The target was an HTH HARE-type domain-containing protein from Bacteria, and the chain shown may be only one domain of it.

Target, numbered sequentially: MKKMKNGKIIRKKRSKPTSYEAAKSLVTITEEVTAQVLIDRLIDLGRREIPTKRSLSAMMKKDRDFETVPTTSSRGPTTFRRIA

Starting nanobody, the binder, also numbered sequentially: DVQLVESGGGLVNPGGSLRLSCAASGRTSSISTMGWFRQAPGKEREFVVAIIADVPIKDAVSLEGRFTISRDNAKNTVYLQINSLRPEDTAVYYCASLPSSKSVRVRFPENVDYWGQGTLVTVSS

Predicted complex (target, then binder):
Amino acid sequence: MKKMKNGKIIRKKRSKPTSYEAAKSLVTITEEVTAQVLIDRLIDLGRREIPTKRSLSAMMKKDRDFETVPTTSSRGPTTFRRIA
Amino acid sequence: DVQLVESGGGLVNPGGSLRLSCAASGRTSSISTMGWFRQAPGKEREFVVAIIADVPIKDAVSLEGRFTISRDNAKNTVYLQINSLRPEDTAVYYCASLPSSKSVRVRFPENVDYWGQGTLVTVSS
Repeated sequence: MKKMKNGKIIRKKRSKPTSYEAAKSLVTITEEVTAQVLIDRLIDLGRREIPTKRSLSAMMKKDRDFETVPTTSSRGPTTFRRIA
Repeated sequence: DVQLVESGGGLVNPGGSLRLSCAASGRTSSISTMGWFRQAPGKEREFVVAIIADVPIKDAVSLEGRFTISRDNAKNTVYLQINSLRPEDTAVYYCASLPSSKSVRVRFPENVDYWGQGTLVTVSS
């Protein structure tokens, strides 16, 4: 599925978004959410492929469009704010 | 707190159309999920359609293509477009907002955070 052109990988166009892309679209700018909130929204959207909380959290931590919200407890679920 | 005010209800003929509006006010900056429910006389309040962020969520009622939700974020308002009205659509239509901080499913009325007062739609027979 992947090709090389000018030393860069060119991906074929996909017909639908990935589960992460779908989850991200369900979060408005400035909204603060946990991974479980996104899971519930993906279920309501009707997605068949639902990521685990751990997988979603890992992807959100790497996504520059989210920032981690400081909390008073390190034991609770991580809260993310969508900034872009 | 959030206040929701529905408008646009009224008496319509079968086959007609109606657009309901729901204006949100108060602490609205955190509201991502809004929806519409309805309650016919003698029946339980039932889910009609919802929108999460800017993405509409399909429902059993909307599978007929007659119910469409949209939102205008600048006005903090959601709309319900109802086409091809039938007498069985006669009900009080309620606007709803869901909590943003809780892991809840949109389809269940017990998960709603704030309700509007409702607007009556009557389809003549």

Both the structures and the binding outcomes reported here came from computation, not from experiment, so every effect on binding is a prediction.

The first variant, I52L+S100E+V104A+R107I, changed one CDR2 residue and three in CDR3. By the model it was much less likely to bind than the parent (the best design so far, here the starting nanobody), which was kept. In the parent, I52 packed against target residues L26 and R41, and the R107 side chain hydrogen-bonded to the backbone of D44. V104 only grazed D40 and D44, and S100 had no lasting contact. The model could not place the variant reliably, so no new contacts explain the drop. Losing the polar arginine at 107 may have contributed, but the four mutations were not separated.

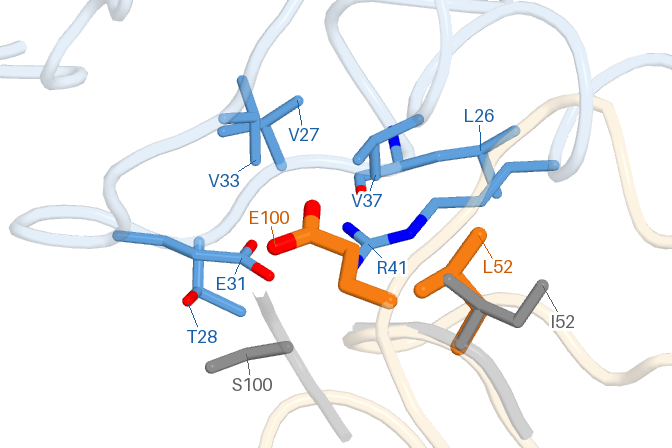
I52L and S100E laid onto the parent's pose, with the old side chains in gray, the new ones in orange and target residues including L26, E31 and R41 in blue. Here and below, any dashes link polar atoms that lie close in one sampled model; the discussion ignores those that don't recur across predictions.

Variant S103K altered a CDR3 serine lying lightly against T34, Q36, V37 and D40 of the target. It was strongly disfavored by the calculation, and the parent stayed in place. K103 packed on Q36 but lost its touch with the other three residues, while the backbone of S100 gained a hydrogen bond to R41. The long lysine was probably too large for a place that held a small serine.

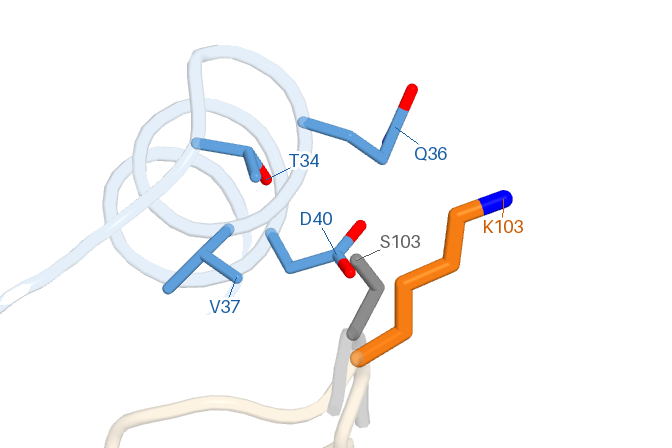
S103K beside target residues T34, Q36, V37 and D40.

Variant V106F enlarged a CDR3 side chain resting against D44. It was less likely to bind, by the model, and was not carried forward. The backbone hydrogen bond from position 106 to D44 survived, but the side chain's packing on D44 did not. S100 meanwhile gained a hydrogen bond to E31 and packed against it. The bulky aromatic ring probably fitted less well beside D44 than the compact valine.

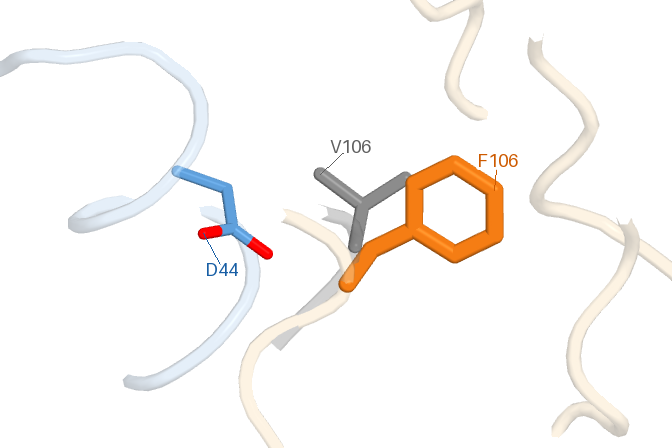
V106F beside target residue D44.

Variant S32R put a long, positively charged side chain in CDR1, where serine had lightly touched L26, T28, E31 and R41. The calculation disfavored it, and the parent was retained. This happened despite a fuller set of contacts: R32 formed a salt bridge with E31, hydrogen-bonded to T28 and T30, and packed on T28 and E31, while S103 gained a hydrogen bond to D40. The contacts therefore do not explain the result, though the like charge of nearby R41 may have carried a cost.

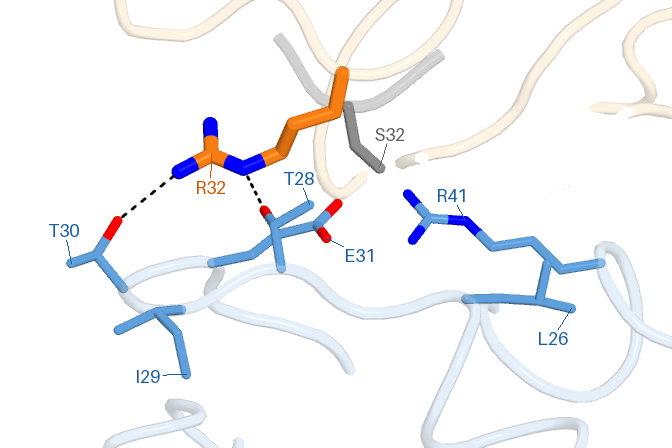
S32R beside target residues including T28, T30, E31 and R41.

Variant S32E+I52E+A53W+I57Y changed CDR1 and three positions of CDR2. It was far less likely to bind, by the model, so the parent did not change. Before mutation, I52 and A53 both packed on L26, I52 also on R41, and I57 on D44 and L45. No dependable placement emerged for the variant. Swapping greasy I52 for a charged glutamate beside L26 is a plausible cause, but the shared result cannot assign blame.

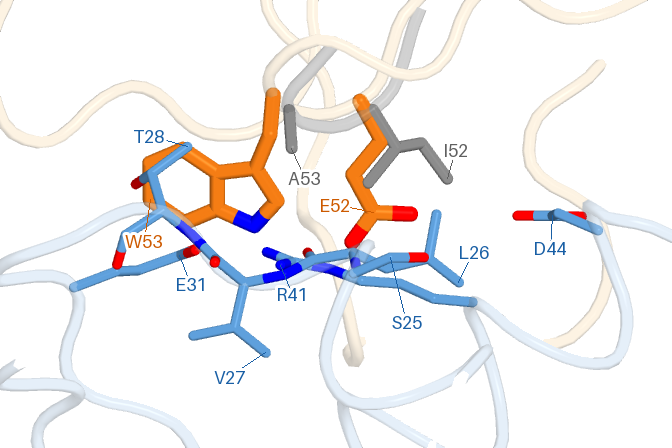
I52E and A53W laid onto the parent's pose, near target residues including L26, R41 and D44.

Variant S32I+I52M+S100R+R107K again combined CDR1, CDR2 and CDR3. The calculation disfavored it by a wide margin, and it was dropped. The parent's relevant contacts were the light touch of S32, the packing of I52 on L26 and R41, and the hydrogen bond from the R107 side chain to the D44 backbone. None could be traced in the variant, whose position on the target remained uncertain. Greasy I32 may have suited the polar surroundings of E31 and R41 poorly, though nothing here tested it alone.

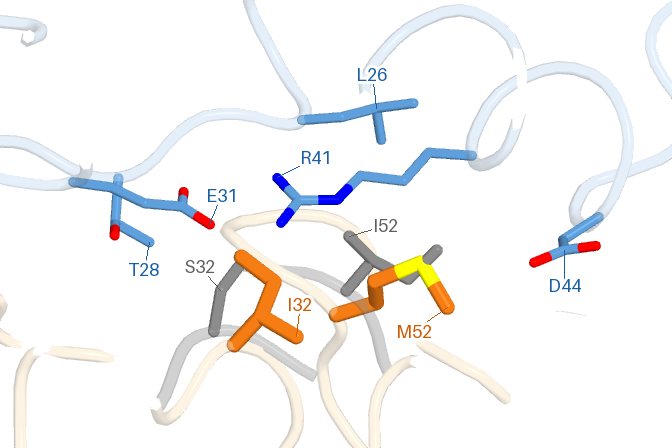
S32I and I52M near target residues L26, T28, E31, R41 and D44.

Variant S103R placed arginine at the CDR3 position already tested with lysine. It was much less likely to bind, by the model, and the parent held. R103 packed on Q36 and formed a salt bridge with D40, yet these apparent gains did not rescue the prediction. Since K103 also fared badly, the likelier problem was the size of a long side chain rather than a lack of attraction to D40.

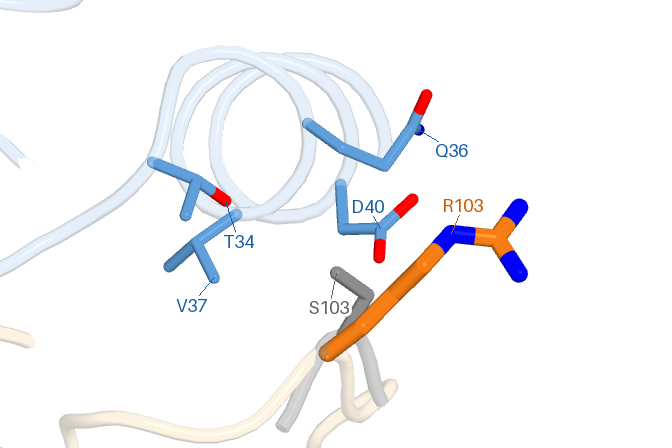
S103R beside target residues T34, Q36, V37 and D40.

Variant R105Y replaced a CDR3 arginine that packed on D40, I43 and D44 and formed a salt bridge with D44. It was disfavored by the calculation and was set aside. Y105 kept the packing on all three residues and hydrogen-bonded to D40, and new hydrogen bonds ran from the S100 backbone to R41 and from S103 to D40. What disappeared was the salt bridge: tyrosine has no positive charge to offer D44, which probably outweighed the gains.

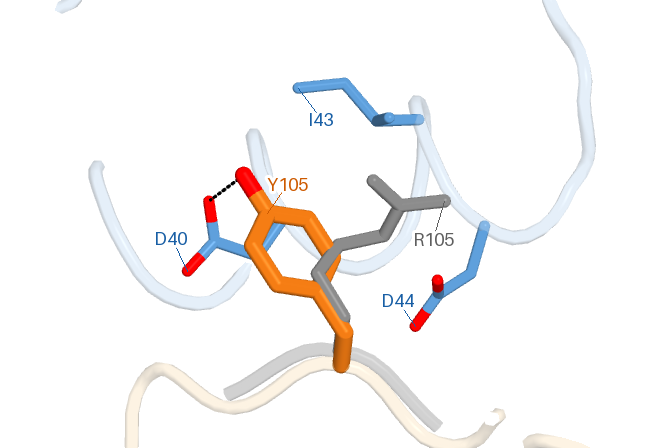
R105Y beside target residues D40, I43 and D44.

Variant I52L+K102T+S103G+R107V spanned CDR2 and CDR3. By the model it was much less likely to bind, leaving the parent as it was. In the parent, I52 packed on L26 and R41, the R107 side chain hydrogen-bonded to the D44 backbone, S103 lay lightly against T34, Q36, V37 and D40, and K102 came near V37. The variant had no trustworthy placement. Valine at 107 cannot supply a side-chain hydrogen bond, one possible reason among four simultaneous mutations.

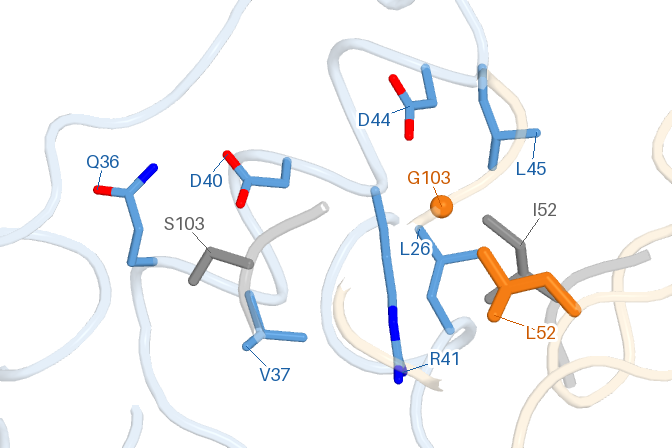
I52L and S103G near target residues including L26, Q36, D40, R41 and D44.

Variant S101G removed the side chain of a CDR3 serine that had no lasting contact with the target. It was more likely to bind, by the model, and became the new parent. The backbone of G101 now hydrogen-bonded to E31, and S103 gained a hydrogen bond to D40. Glycine, with no side chain to accommodate, probably let the loop come closer to E31.

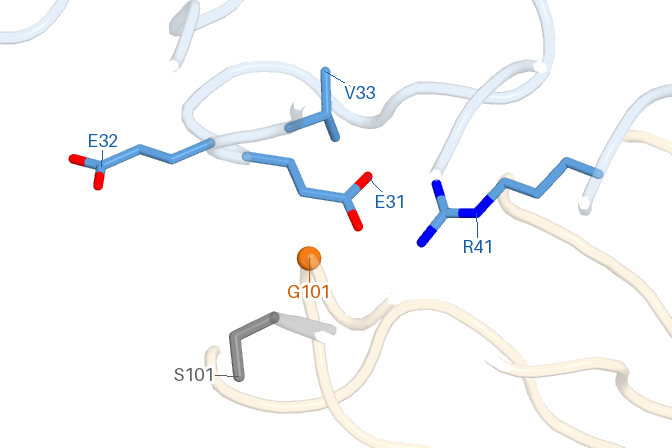
S101G near target residues E31, E32, V33 and R41.

Variant V106H, built on the S101G parent, returned to the CDR3 valine beside D44. The calculation disfavored it strongly, and the parent was kept. H106 still formed a hydrogen bond to D44, but the valine's packing and its backbone hydrogen bond were gone, and R105 no longer packed on I43. As with phenylalanine, a larger ring probably disturbed a spot that suited compact valine.

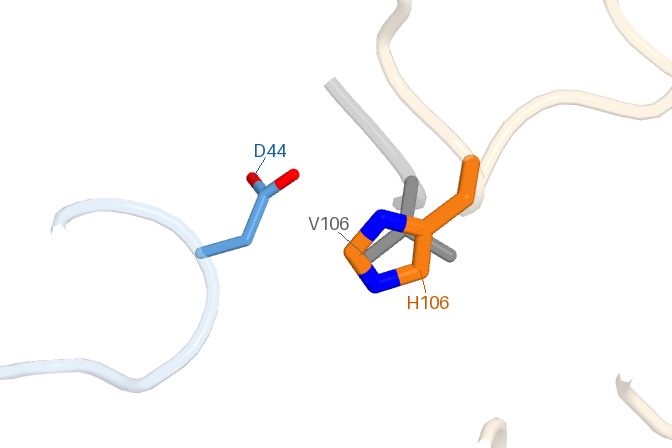
V106H beside target residue D44.

Variant I52V+I57G+S100Y+R105N mixed two CDR2 mutations with two in CDR3. It was far less likely to bind, by the model, and did not replace the parent. V52 kept the packing on L26 and R41 and added L45, and Y100 packed on T28 and E31. V55 packed on L45 instead of S25, and the K58 backbone hydrogen-bonded to that of L45. Against this, G57 only brushed L45, N105 lost the salt bridge with D44, and S32 lost its hydrogen bond to E31. Uncharged asparagine could not replace arginine's attraction to D44, a likely part of the cost, though the mutations were not tested apart.

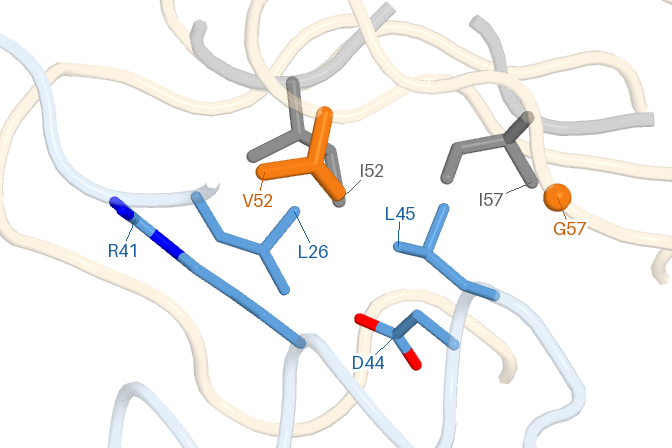
I52V and I57G beside target residues L26, R41, D44 and L45.

Variant P56T changed a CDR2 residue at the rim of the interface. The calculation rated it about equal to the parent, which remained in use. Both proline and threonine only grazed L45. With so little contact to gain or lose, the small change in polarity probably had little to act on.

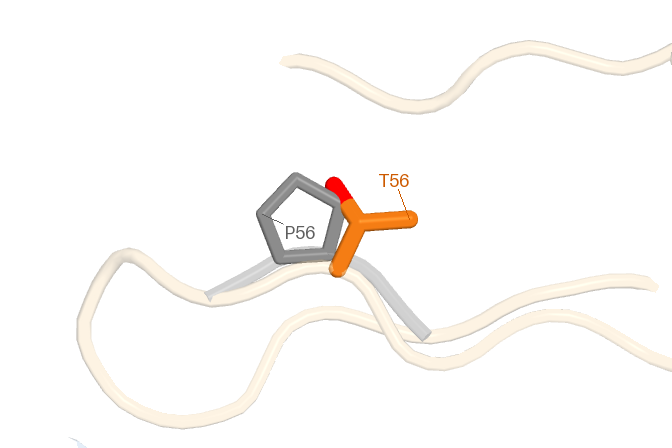
P56T, with no target residue close enough to be drawn.

Variant S32R+I52Y+V104H+R107K altered all three binding loops. It was much less likely to bind, by the model, and the parent stood. The binder shifted to other parts of the target: R32 formed a salt bridge with E67 but lay close to like-charged R81, Y52 packed on E67 and P70 and hydrogen-bonded to E67, H104 packed on T68 and made a backbone-to-backbone hydrogen bond with T71, and K107 packed on T72. Contacts from V55 to S25, G101 to E31 and S103 to D40 were lost. Bulky, polar Y52 may have fitted poorly beside L26, but the shift cannot be pinned on one mutation.

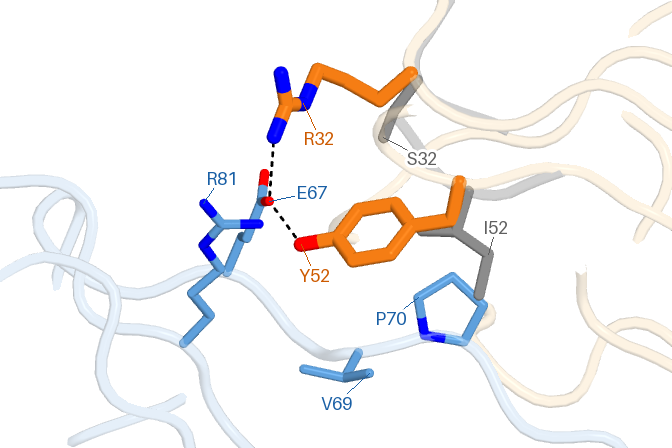
S32R and I52Y, with the old binder laid onto the new pose, near target residues E67, V69, P70 and R81.

Variant I57N exchanged a greasy CDR2 side chain for a polar one. It was disfavored by the calculation, so the parent continued. N57 kept packing on L45, and its side chain gained a hydrogen bond to the D44 backbone, while V55 also packed on L45. The isoleucine's packing on D44 was lost. Beside greasy L45, the polar amide was probably a poorer match than isoleucine, even with the added hydrogen bond.

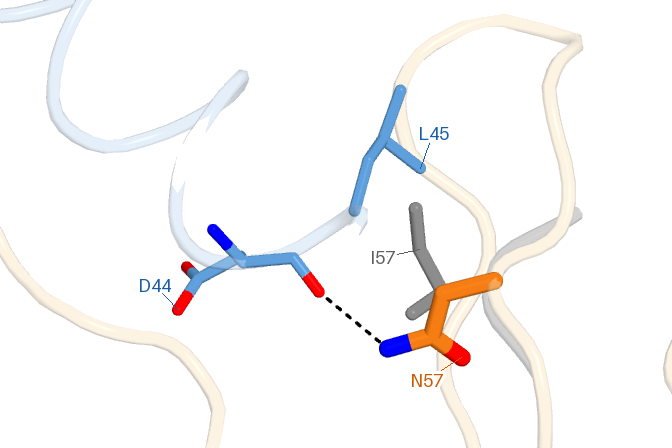
I57N beside target residues D44 and L45.

Variant S32R was tried again, now with G101 present. It was less likely to bind, by the model, and serine was kept. In this parent S32 hydrogen-bonded to E31 and R41; R32 gave up both bonds and packed only on T28. The like charge of R41 again offers a plausible reason, one that fits both tests of arginine here.

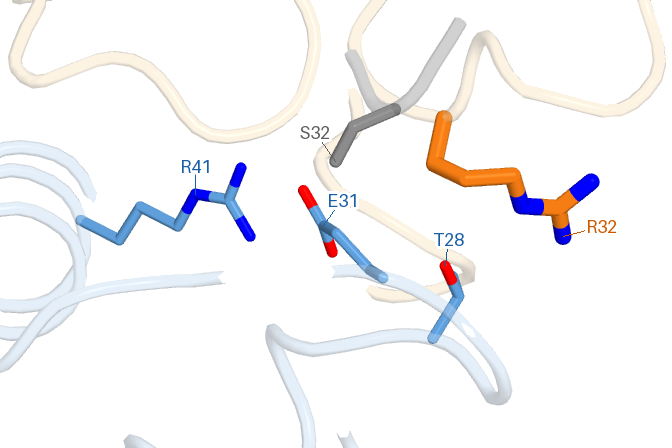
S32R beside target residues T28, E31 and R41.

Variant S29F+A53N+S100A+V112Y joined one mutation each in CDR1 and CDR2 with two in CDR3. It was favored by the calculation and became the parent. A53 had packed only on L26; N53 packed on L26, V27 and T28, hydrogen-bonded to T28, and used its side chain to hydrogen-bond to the S25 backbone. A100 packed on E31, which S100 had merely grazed, and S103 now packed on Q36. Neither F29 nor Y112 had a lasting target contact. Asparagine's polar side chain probably helped at position 53, but the four mutations were never separated.

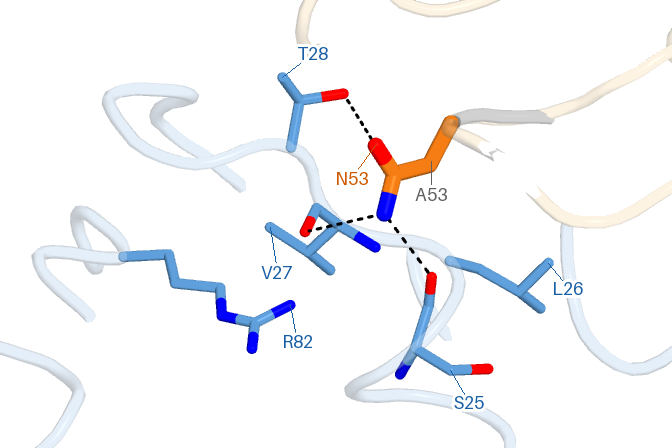
A53N near target residues S25, L26, V27, T28 and R82.

Variant S32K+K102R+S103N+R105Y started from that design. It was much less likely to bind, by the model, and was rejected. The parent used S32 to hydrogen-bond to E31 and R41, S103 to pack on Q36 and V37 and hydrogen-bond to D40, and R105 to form the salt bridge with D44; K102 was only near V37 and R41. The variant's placement was too uncertain to show what replaced them. Losing arginine's charge at 105 is a plausible contributor, in line with R105Y alone.

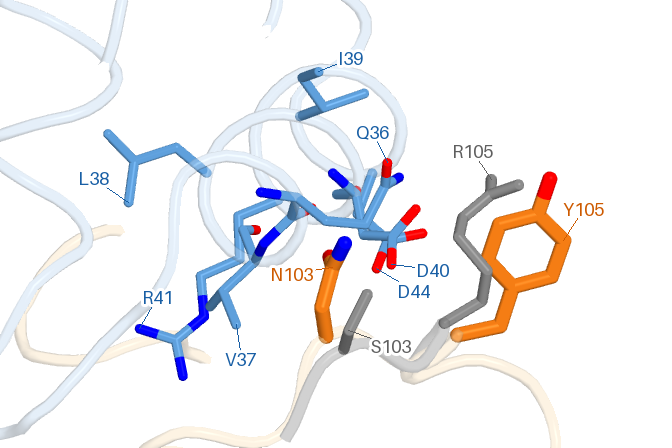
S103N and R105Y laid onto the parent's pose, near target residues including Q36, V37, D40 and D44.

Variant I52L+P56Y+G101A+S103G changed two CDR2 and two CDR3 positions. The calculation disfavored it heavily, and the parent was unchanged. At stake were the packing of I52 on L26 and R41, the G101 backbone hydrogen bond to E31, and the contacts of S103 with Q36, V37 and D40; P56 only grazed L45. The model gave no reliable arrangement for the variant. Glycine at 103 has no side chain to reach D40, a possible loss that was not isolated.

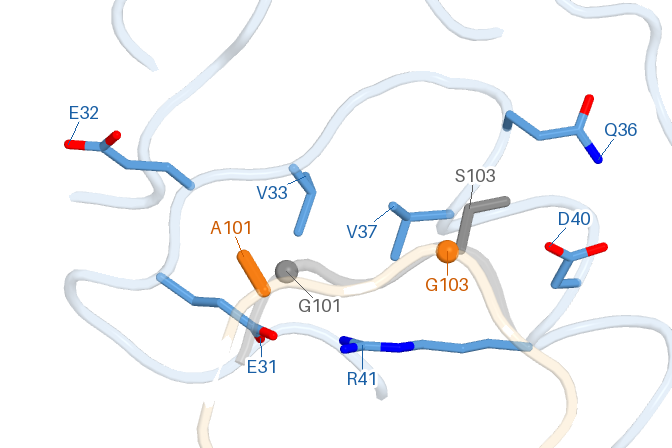
G101A and S103G laid onto the parent's pose, near target residues including E31, Q36, V37 and D40.

The best design overall carried S29F, A53N, S100A, S101G and V112Y, and was more likely to bind than the starting nanobody, by the model.

Final nanobody: DVQLVESGGGLVNPGGSLRLSCAASGRTFSISTMGWFRQAPGKEREFVVAIINDVPIKDAVSLEGRFTISRDNAKNTVYLQINSLRPEDTAVYYCASLPAGKSVRVRFPENYDYWGQGTLVTVSS

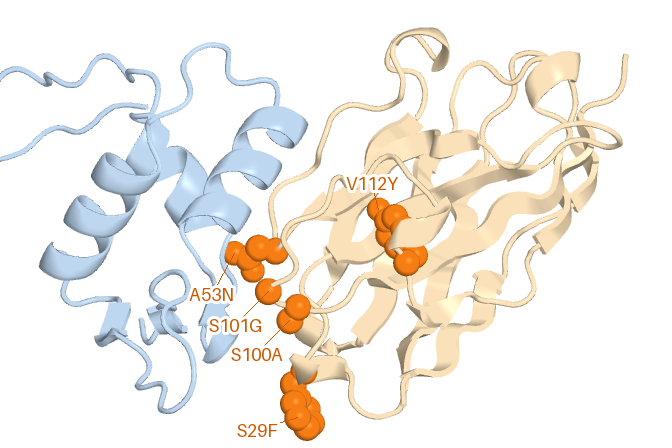
The whole final complex, with the target in pale blue, the binder in pale orange and the side chains that differ from the start as orange spheres.

For this target, the predictions favor a binder that sets greasy CDR2 side chains against L26 and L45 and a positive charge against D44. R105 should stay arginine: tyrosine alone cost predicted binding even while keeping its packing. V106 is best left compact, since both phenylalanine and histidine did worse. I57 should stay greasy, as asparagine alone was disfavored. I52 packs on L26 and R41, and no variant replacing it was favored, but it was never changed alone.

Small residues suit the contacts around E31 and D40. S32 should not become arginine, and S103 should not become lysine or arginine, even where a new salt bridge looks attractive. Glycine at 101 is supported by a test of its own. Asparagine at 53 and alanine at 100 are reasonable choices, but their benefit is shared with S29F and V112Y. Position 56 appears tolerant of threonine. R107 is best kept with less certainty, because its replacements always came with other mutations and its bond to D44 is not among the final design's main contacts. Above all, the predictions advise against trading a well-fitted contact for a larger side chain merely because it can form a new bond.